A two-helix minibinder against a PHP domain protein

The surface that the binder covers is a stretch of loops, bordered by short helical segments and the edges of strands, where acidic, basic and aromatic side chains lie close together. It belongs to a polymerase/histidinol phosphatase (PHP) N-terminal domain-containing protein from Negativicutes. The binder has 94 residues and meets this surface with its first two helices and the loop between them. All structures and binding outcomes here come from prediction, and none is measured.

Target sequence: MQTVLADLHVHTLLSPCAEVEMTPHHIVMRAAEYGIGAVAITDHNASANVPAALEAAQRYGVKVFPGMEVESSEEAHIVALFDTLEQLQSWQLLVDEHMNGMLNDVERFGAQYVVDAEDEFVREEQRLLHAPLLLTAAQVVQQVAALGGLTIAAHIDRPSYSILGQLGFIEPDFGFAAAEISAAGWQRKLQSKLQRLAGYLPFITNSDAHNIYDFVQGPKNLLQVEKLTIAELKLALAGKGMRNVLPGQFLDFCKE

Starting binder sequence: MTEREYEALKWKVRRLSMEVEKLERALVEIGEKYGEESEIYREFERLLDDAERALQRFYDAVSKDGPRGDPRRAERLLRELERAMDRFRRALRR

Folding the sequences together gives this model.
């Protein structure tokens, strides 16, 4: 059994509006520096920066969960996490088949950069990543589960781009392992107000970081697990088998 | 509404959602500085609540009504959202 501080919702410079400093290498290096033992790389509808993060993970001894923040056809955001790059790549193929065909406009939406583990430019993603897929939220949840992944309903406290905001209700058996409260929403104590509406899901909170300051300052989850795997994370979120998640952990020394 | 009008409004929804998130972060910083029970925090919390409700109404008019939605209603709701956001920003200057 190990205790690990985790941030399960982090964007790289592949995501629109993320700062260029959010390279996979830099994120993982800062995680090691601040004692964040696990991160998930969850760019919008894309995963091309995950390989660089996995290389950095080996160098710095930080667990990187392969992941993605998916936007469903209802414009609801869903965090998907996997055990392996192969599972994520299988998911990416389904995502690619269901992109809506829009192209990026850097002036309007921001740059979308793919880099390697040495922070060297590889290519620019031409497809607009900040756009809905042609998959419903239900299809996303079911297909991620079929590939061995885990889904989290992202920032359910937000008025837009959340499944709760879009549908007004989350079916208890929809298939989410958890619901995320945004970093600001957590600090505003919105999780207590949402308990009656969505509290049958465990609540967690993450940075949803698009810059290093937000990554360091944002909330983390304290994981109590035997191994950093999707199966163990599912148990911890459910509070089963002596596994646990304690959300809402903040790093103190960043306030100076 | 036309396809170009719809796409422009969808873009505005995404941009303004990010702007409201910045206001929310400002509220959190006010709470850290003055305390969450302070009158200043409560004032900004009310201003943020107004902006979030206006954002929801604007979002609904664009995304849920879709391309067949009424562009005049969407523009009115956009202006309401912009005014709510401006009230927050003006309060920050005091």

Every change is in the binder. Each mutant is built from the reference, meaning the best design so far, and compared with it. The starting binder is the first reference.

1. What follows from E24R in helix 1 together with E36M in the loop? The modelled interface deteriorates sharply. Binder E24 forms a salt bridge with target R188, whereas R24 loses it and sits near another positive charge, target R158. M36 rests against target Q187 in place of the bridge from E36 to target K189. Binder E45 picks up R188, but contacts with target P159 and S160 disappear. Removing acids from this basic patch is a plausible cause, and both changes are discarded.

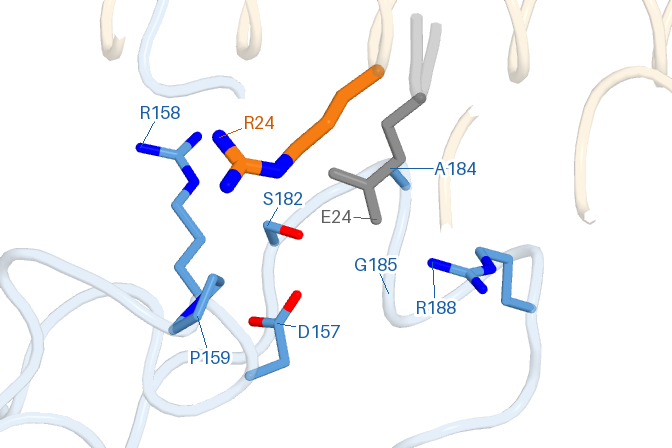
E24R is shown near target D157, R158, A184 and R188, with the old side chain gray, the new one orange and target residues blue. Throughout, dashed lines are the polar contacts of just the one model drawn; the discussion ignores those that don't recur across predictions.

2. How does the binder fare with R14E in helix 1 and E36L in the loop? The pair is predicted to be tolerated, with about the same result as the reference. Binder R14 bridges to target E71 and hydrogen-bonds to the backbone of target H130. E14 gives up both bonds, but stays against H130 and hydrogen-bonds to target Y161. L36 lies along target K189 without pairing with its charge, and binder E45 gains a bridge to target R188. The new contacts may offset the losses, and the reference stands.

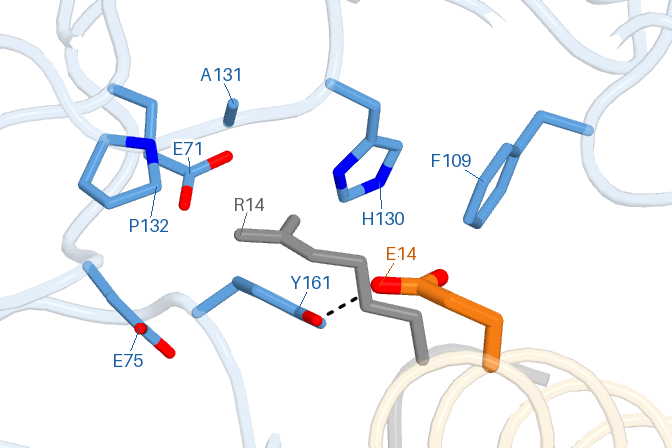
R14E is shown with target E71, E75, H130 and Y161.

3. Suppose helix 1 takes E24K and helix 2 takes S63L: what then? Computed binding goes down steeply, and the binder cannot be placed reliably. Lysine removes the acid that pairs with target R188, while leucine cannot make the hydrogen bond from binder S63 to target E75. Neither is kept. Both positive residues tried at position 24 occur in poor mutants, which suggests a charge mismatch, although each comes with another change.

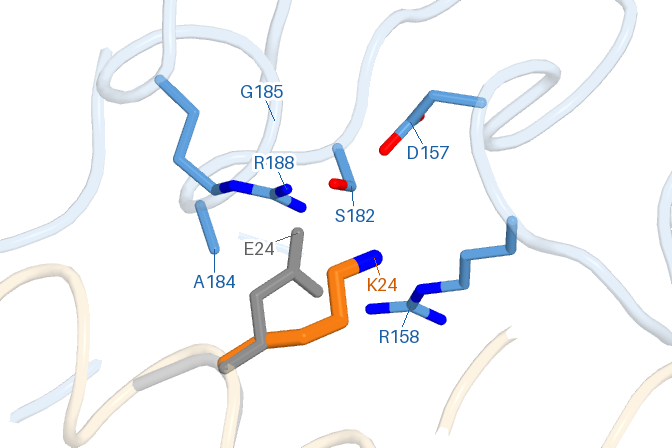
E24K is laid onto the earlier design's pose, near target D157, R158, A184 and R188.

4. What is the effect of two alanines in helix 1, R25A and V28A? This mutant is inferior by the score and is dropped. A25 loses the salt bridge to target D214. Binder V28 nestles against target A184 and Q187, but the shorter A28 only grazes Q187. Nearby, binder E24 switches its bridge from target R188 to R158. Lost charge pairing, looser packing or both could account for the decline.

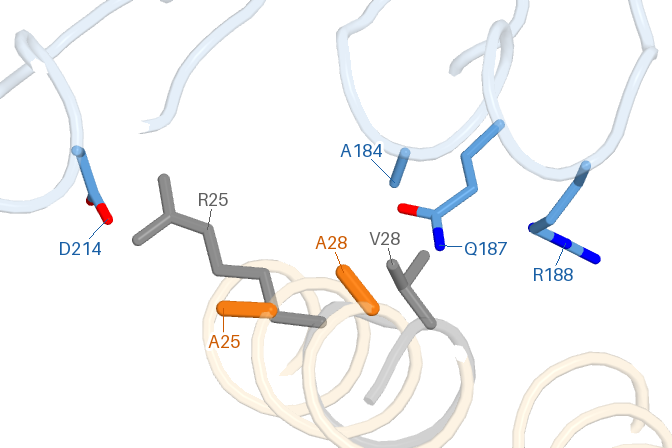
V28A and R25A are shown with target A184, Q187, R188 and D214.

5. Where do R14N in helix 1 and Y59R in helix 2 leave the design? The modelled interface deteriorates badly, with no dependable placement. In the reference, binder R14 and Y59 both lean on target Y161, and Y59 also hydrogen-bonds to target E75 and Q166. Asparagine is short and neutral, and arginine lacks the ring of tyrosine. Since the design absorbs a replacement of R14 in mutant 2, suspicion leans toward Y59R. The reference is retained.

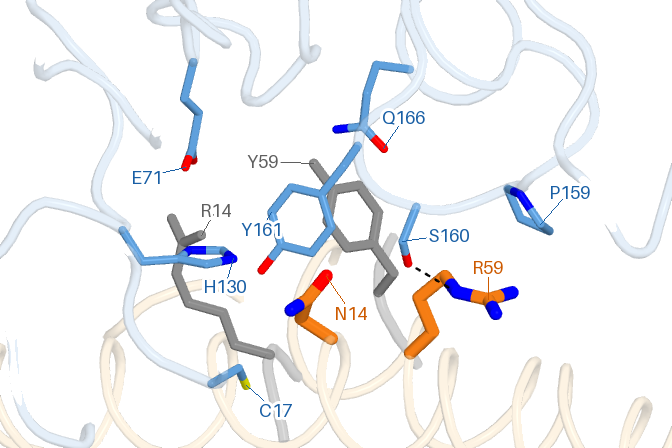
Y59R and R14N are shown with target E71, H130, S160, Y161 and Q166.

6. What happens when helix 2 carries E45I and Y59K? Computed binding goes down by a wide margin, so neither change survives. Locally the contacts look reasonable: I45 lies against target R188, and K59 bridges to target E75 while hydrogen-bonding to Q166. However, the binder shifts, losing the links from its K10 to target E75, V13 to target Y161 and S17 to target S160. As in mutant 5, a flexible positive side chain seems a poor substitute for a ring at position 59.

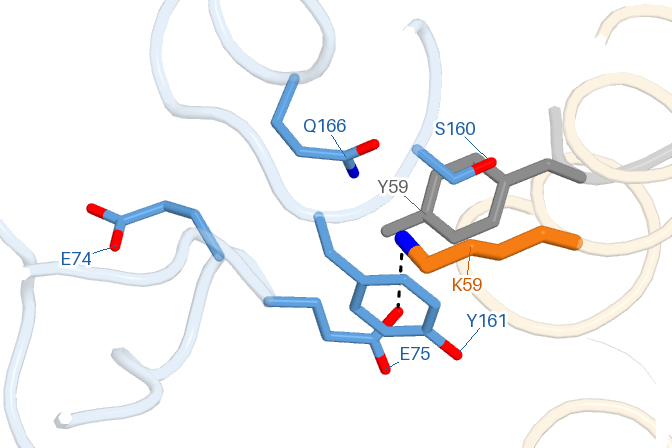
Y59K is shown with target E74, E75, S160, Y161 and Q166.

7. How does V28A in helix 1 combine with E52K in helix 2? The combination is predicted to be very damaging and yields no trustworthy complex. Alanine trims the surface offered to target A184 and Q187, and lysine reverses the charge that pairs binder E52 with target R188. Weakening neighbouring contacts at once may be too much, though their separate costs are unknown. The reference stays.

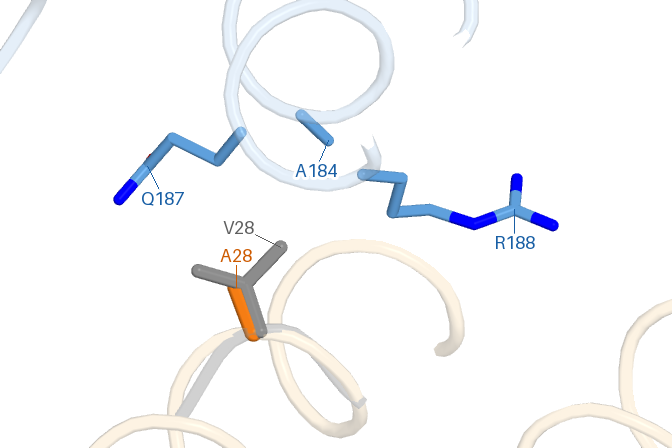
V28A is laid onto the earlier design's pose, beside target A184, Q187 and R188.

8. What comes of L55A and K64L, both in helix 2? The mutant is far inferior by the score, and its position on the target is uncertain. Binder L55 supplies nonpolar contact with target P159, which alanine is probably too small to match. Binder K64 hydrogen-bonds to the backbone of target Q166, something a leucine side chain cannot do. Either loss could loosen this helix, and both changes are set aside.

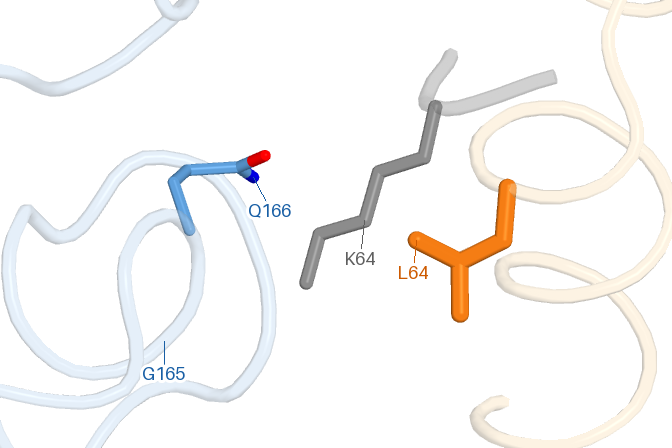
K64L is shown with target G165 and Q166.

9. What do W11F and M18E do in helix 1? The modelled interface improves, and this mutant becomes the reference. F11 lies against target R108 and F109 just as tryptophan does, so a smaller ring appears sufficient. Binder M18 rests on target C17, whereas E18 only brushes C17 and target H130. These contacts do not explain the gain, and neither change can be credited alone.

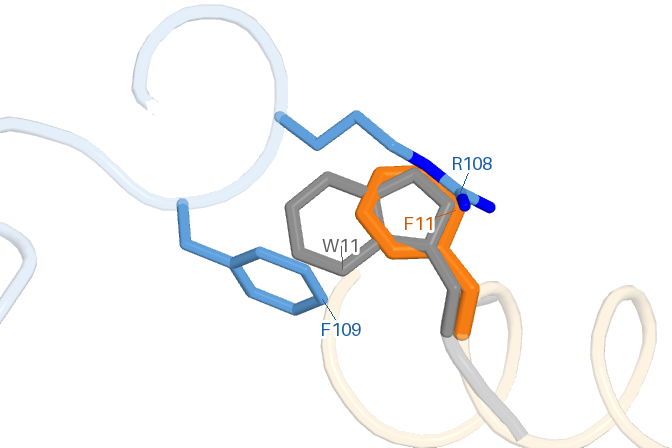
W11F is shown with target R108 and F109.

10. How does the new reference respond to F11R and V13A in helix 1? Computed binding goes down heavily, and no reliable arrangement emerges. R11 would bring a positive charge toward target R108 while removing the ring that meets target F109. A13 offers less surface to target Y161 than valine. Repulsion and lost nonpolar contact are both likely contributors, and the changes are rejected.

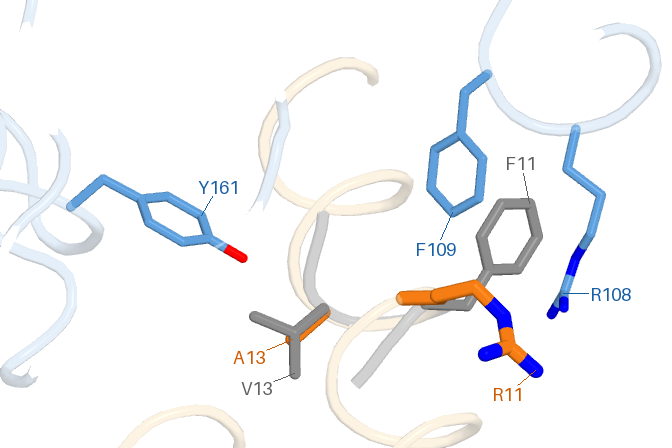
F11R and V13A are laid onto the earlier design's pose, with target R108, F109 and Y161.

11. What results from R14E in helix 1 alongside K64R in helix 2? The pair is predicted to be highly damaging and is not adopted. E14 keeps contact with target H130 but loses E71 and Y161. R64 finds no lasting partner, where lysine hydrogen-bonds to the backbone of target G165 and Q166. The binder shifts, and its N-terminal end meets target M102 and L103. R14E is tolerated in mutant 2, so the difference may lie in K64R, the absence of E36L, or the F11 and E18 now present.

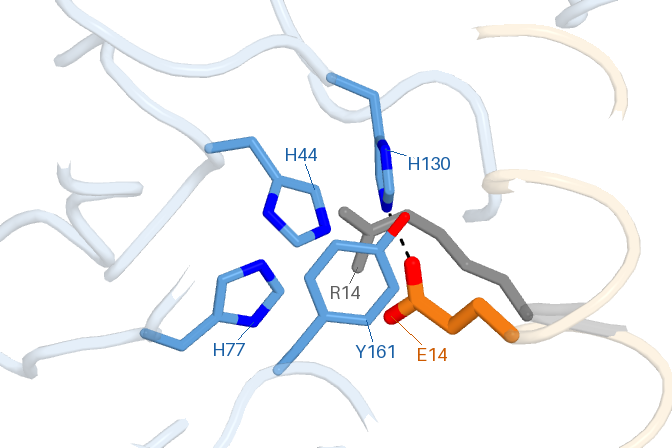
R14E is shown with the old binder laid onto the new pose, near target H44, H77, H130 and Y161.

12. And if helix 1 takes both K10E and R14E? The modelled interface deteriorates severely, leaving no credible binding position. Binder K10 and R14 pair with target E75 and E71, respectively. Reversing both charges would present acids to an acidic patch, with binder E18 close by. The accumulated negative charge may explain why this fares so differently from mutant 2. The reference is unchanged.

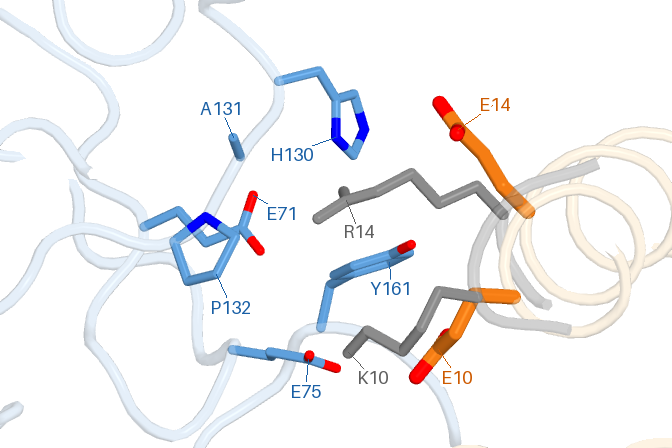
R14E and K10E are shown with target E71, E75, H130 and Y161.

13. What is the outcome of Q56R and Y59F in helix 2? Computed binding goes up, and both changes enter the reference. R56 gives up the hydrogen bond from glutamine to the backbone of target P159, but lies along P159 and G165. F59 keeps its ring against target S160, Y161 and Q166 without the hydroxyl, and binder S63 gains a hydrogen bond to Q166. The ring therefore seems to matter more than the hydroxyl, though the gain belongs to the pair.

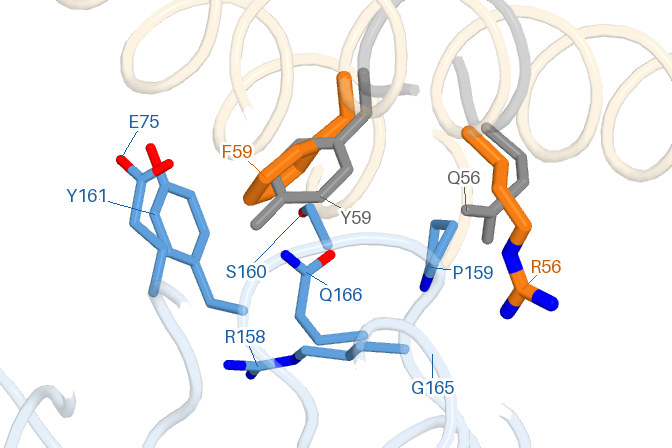
Y59F and Q56R are shown with target P159, S160, Y161, G165 and Q166.

14. How do F11L in helix 1 and L48R in helix 2 compare with that reference? They are much inferior by the score and are left behind. L11 still meets target R108 and F109. Binder L48 only skims target R188, but R48 puts a like charge beside it, and binder E24 loses contact with target A184 and R188. Binder E45 gains a bridge to R188. The disturbance there points toward L48R, although losing the ring at position 11 may also count.

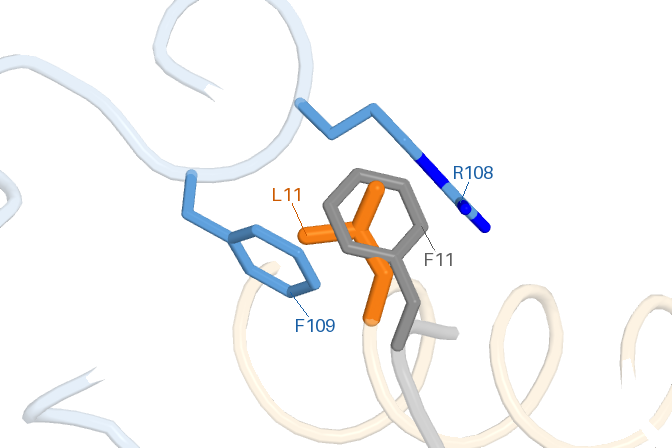
F11L is shown with target R108 and F109.

15. What about E18N in helix 1 with E52K in helix 2? The changes are predicted to be tolerated, bringing no clear gain, so the reference holds. N18 loses only a faint contact with target C17. K52 stays against target P159 but trades its bridge to target R188 for a like-charge approach, while binder E45 forms a bridge to R188 and may compensate. E52K is thus not always costly, hinting that V28A or the earlier background matters in mutant 7.

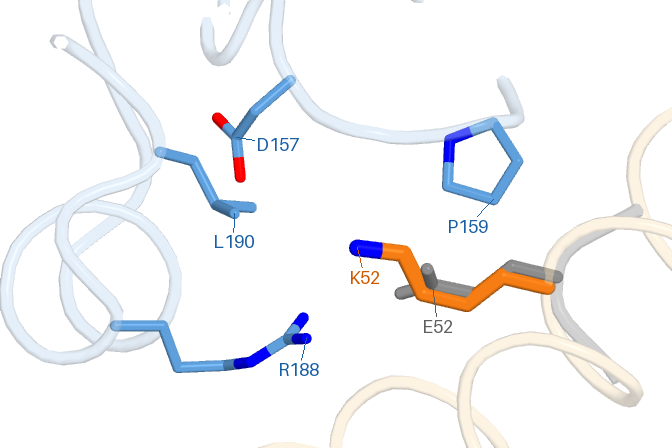
E52K is shown with target D157, P159, R188 and L190.

The best design overall is mutant 13, carrying W11F, M18E, Q56R and Y59F. It is far superior to the start by the score, and its interface is predicted with confidence.

Final binder sequence: MTEREYEALKFKVRRLSEEVEKLERALVEIGEKYGEESEIYREFERLLDDAERALRRFFDAVSKDGPRGDPRRAERLLRELERAMDRFRRALRR

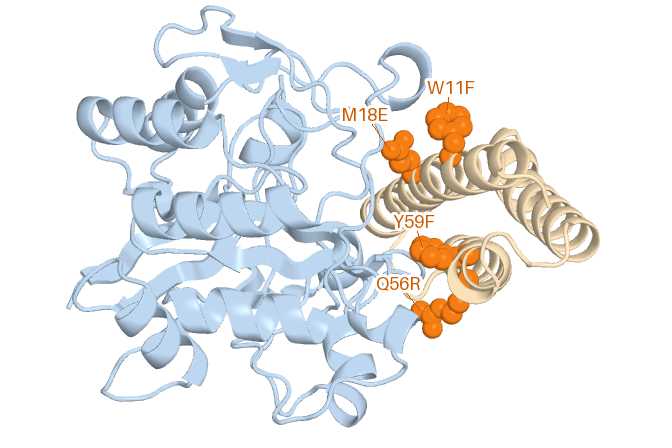
The final complex shows the target in pale blue and the binder in pale orange, with side chains that differ from the start as orange spheres.

What does this target want from a binder? With the caution that every change is tested in a pair, the predictions favor aromatic rings at binder position 11, against target R108 and F109, and at position 59, against target S160, Y161 and Q166. Phenylalanine serves at both. They also favor keeping nonpolar bulk at binder V13, V28 and L55, which meet target Y161, A184 and P159, respectively.

The preferred charges are complementary: binder K10 and R14 face target E75 and E71, while binder E21, E24, D49 and E52 face the basic patch of target R158 and R188. On helix 2, the best design has R56 along target P159 and G165, with S63 and K64 beside target Q166. Binder positions 18, 36 and 52 allow some variation, as does 14 in one setting. The predictions argue against positive residues at binder positions 11, 24, 48 and 59, against acids at 10 and 14 together, and against trimming the nonpolar contacts to alanine.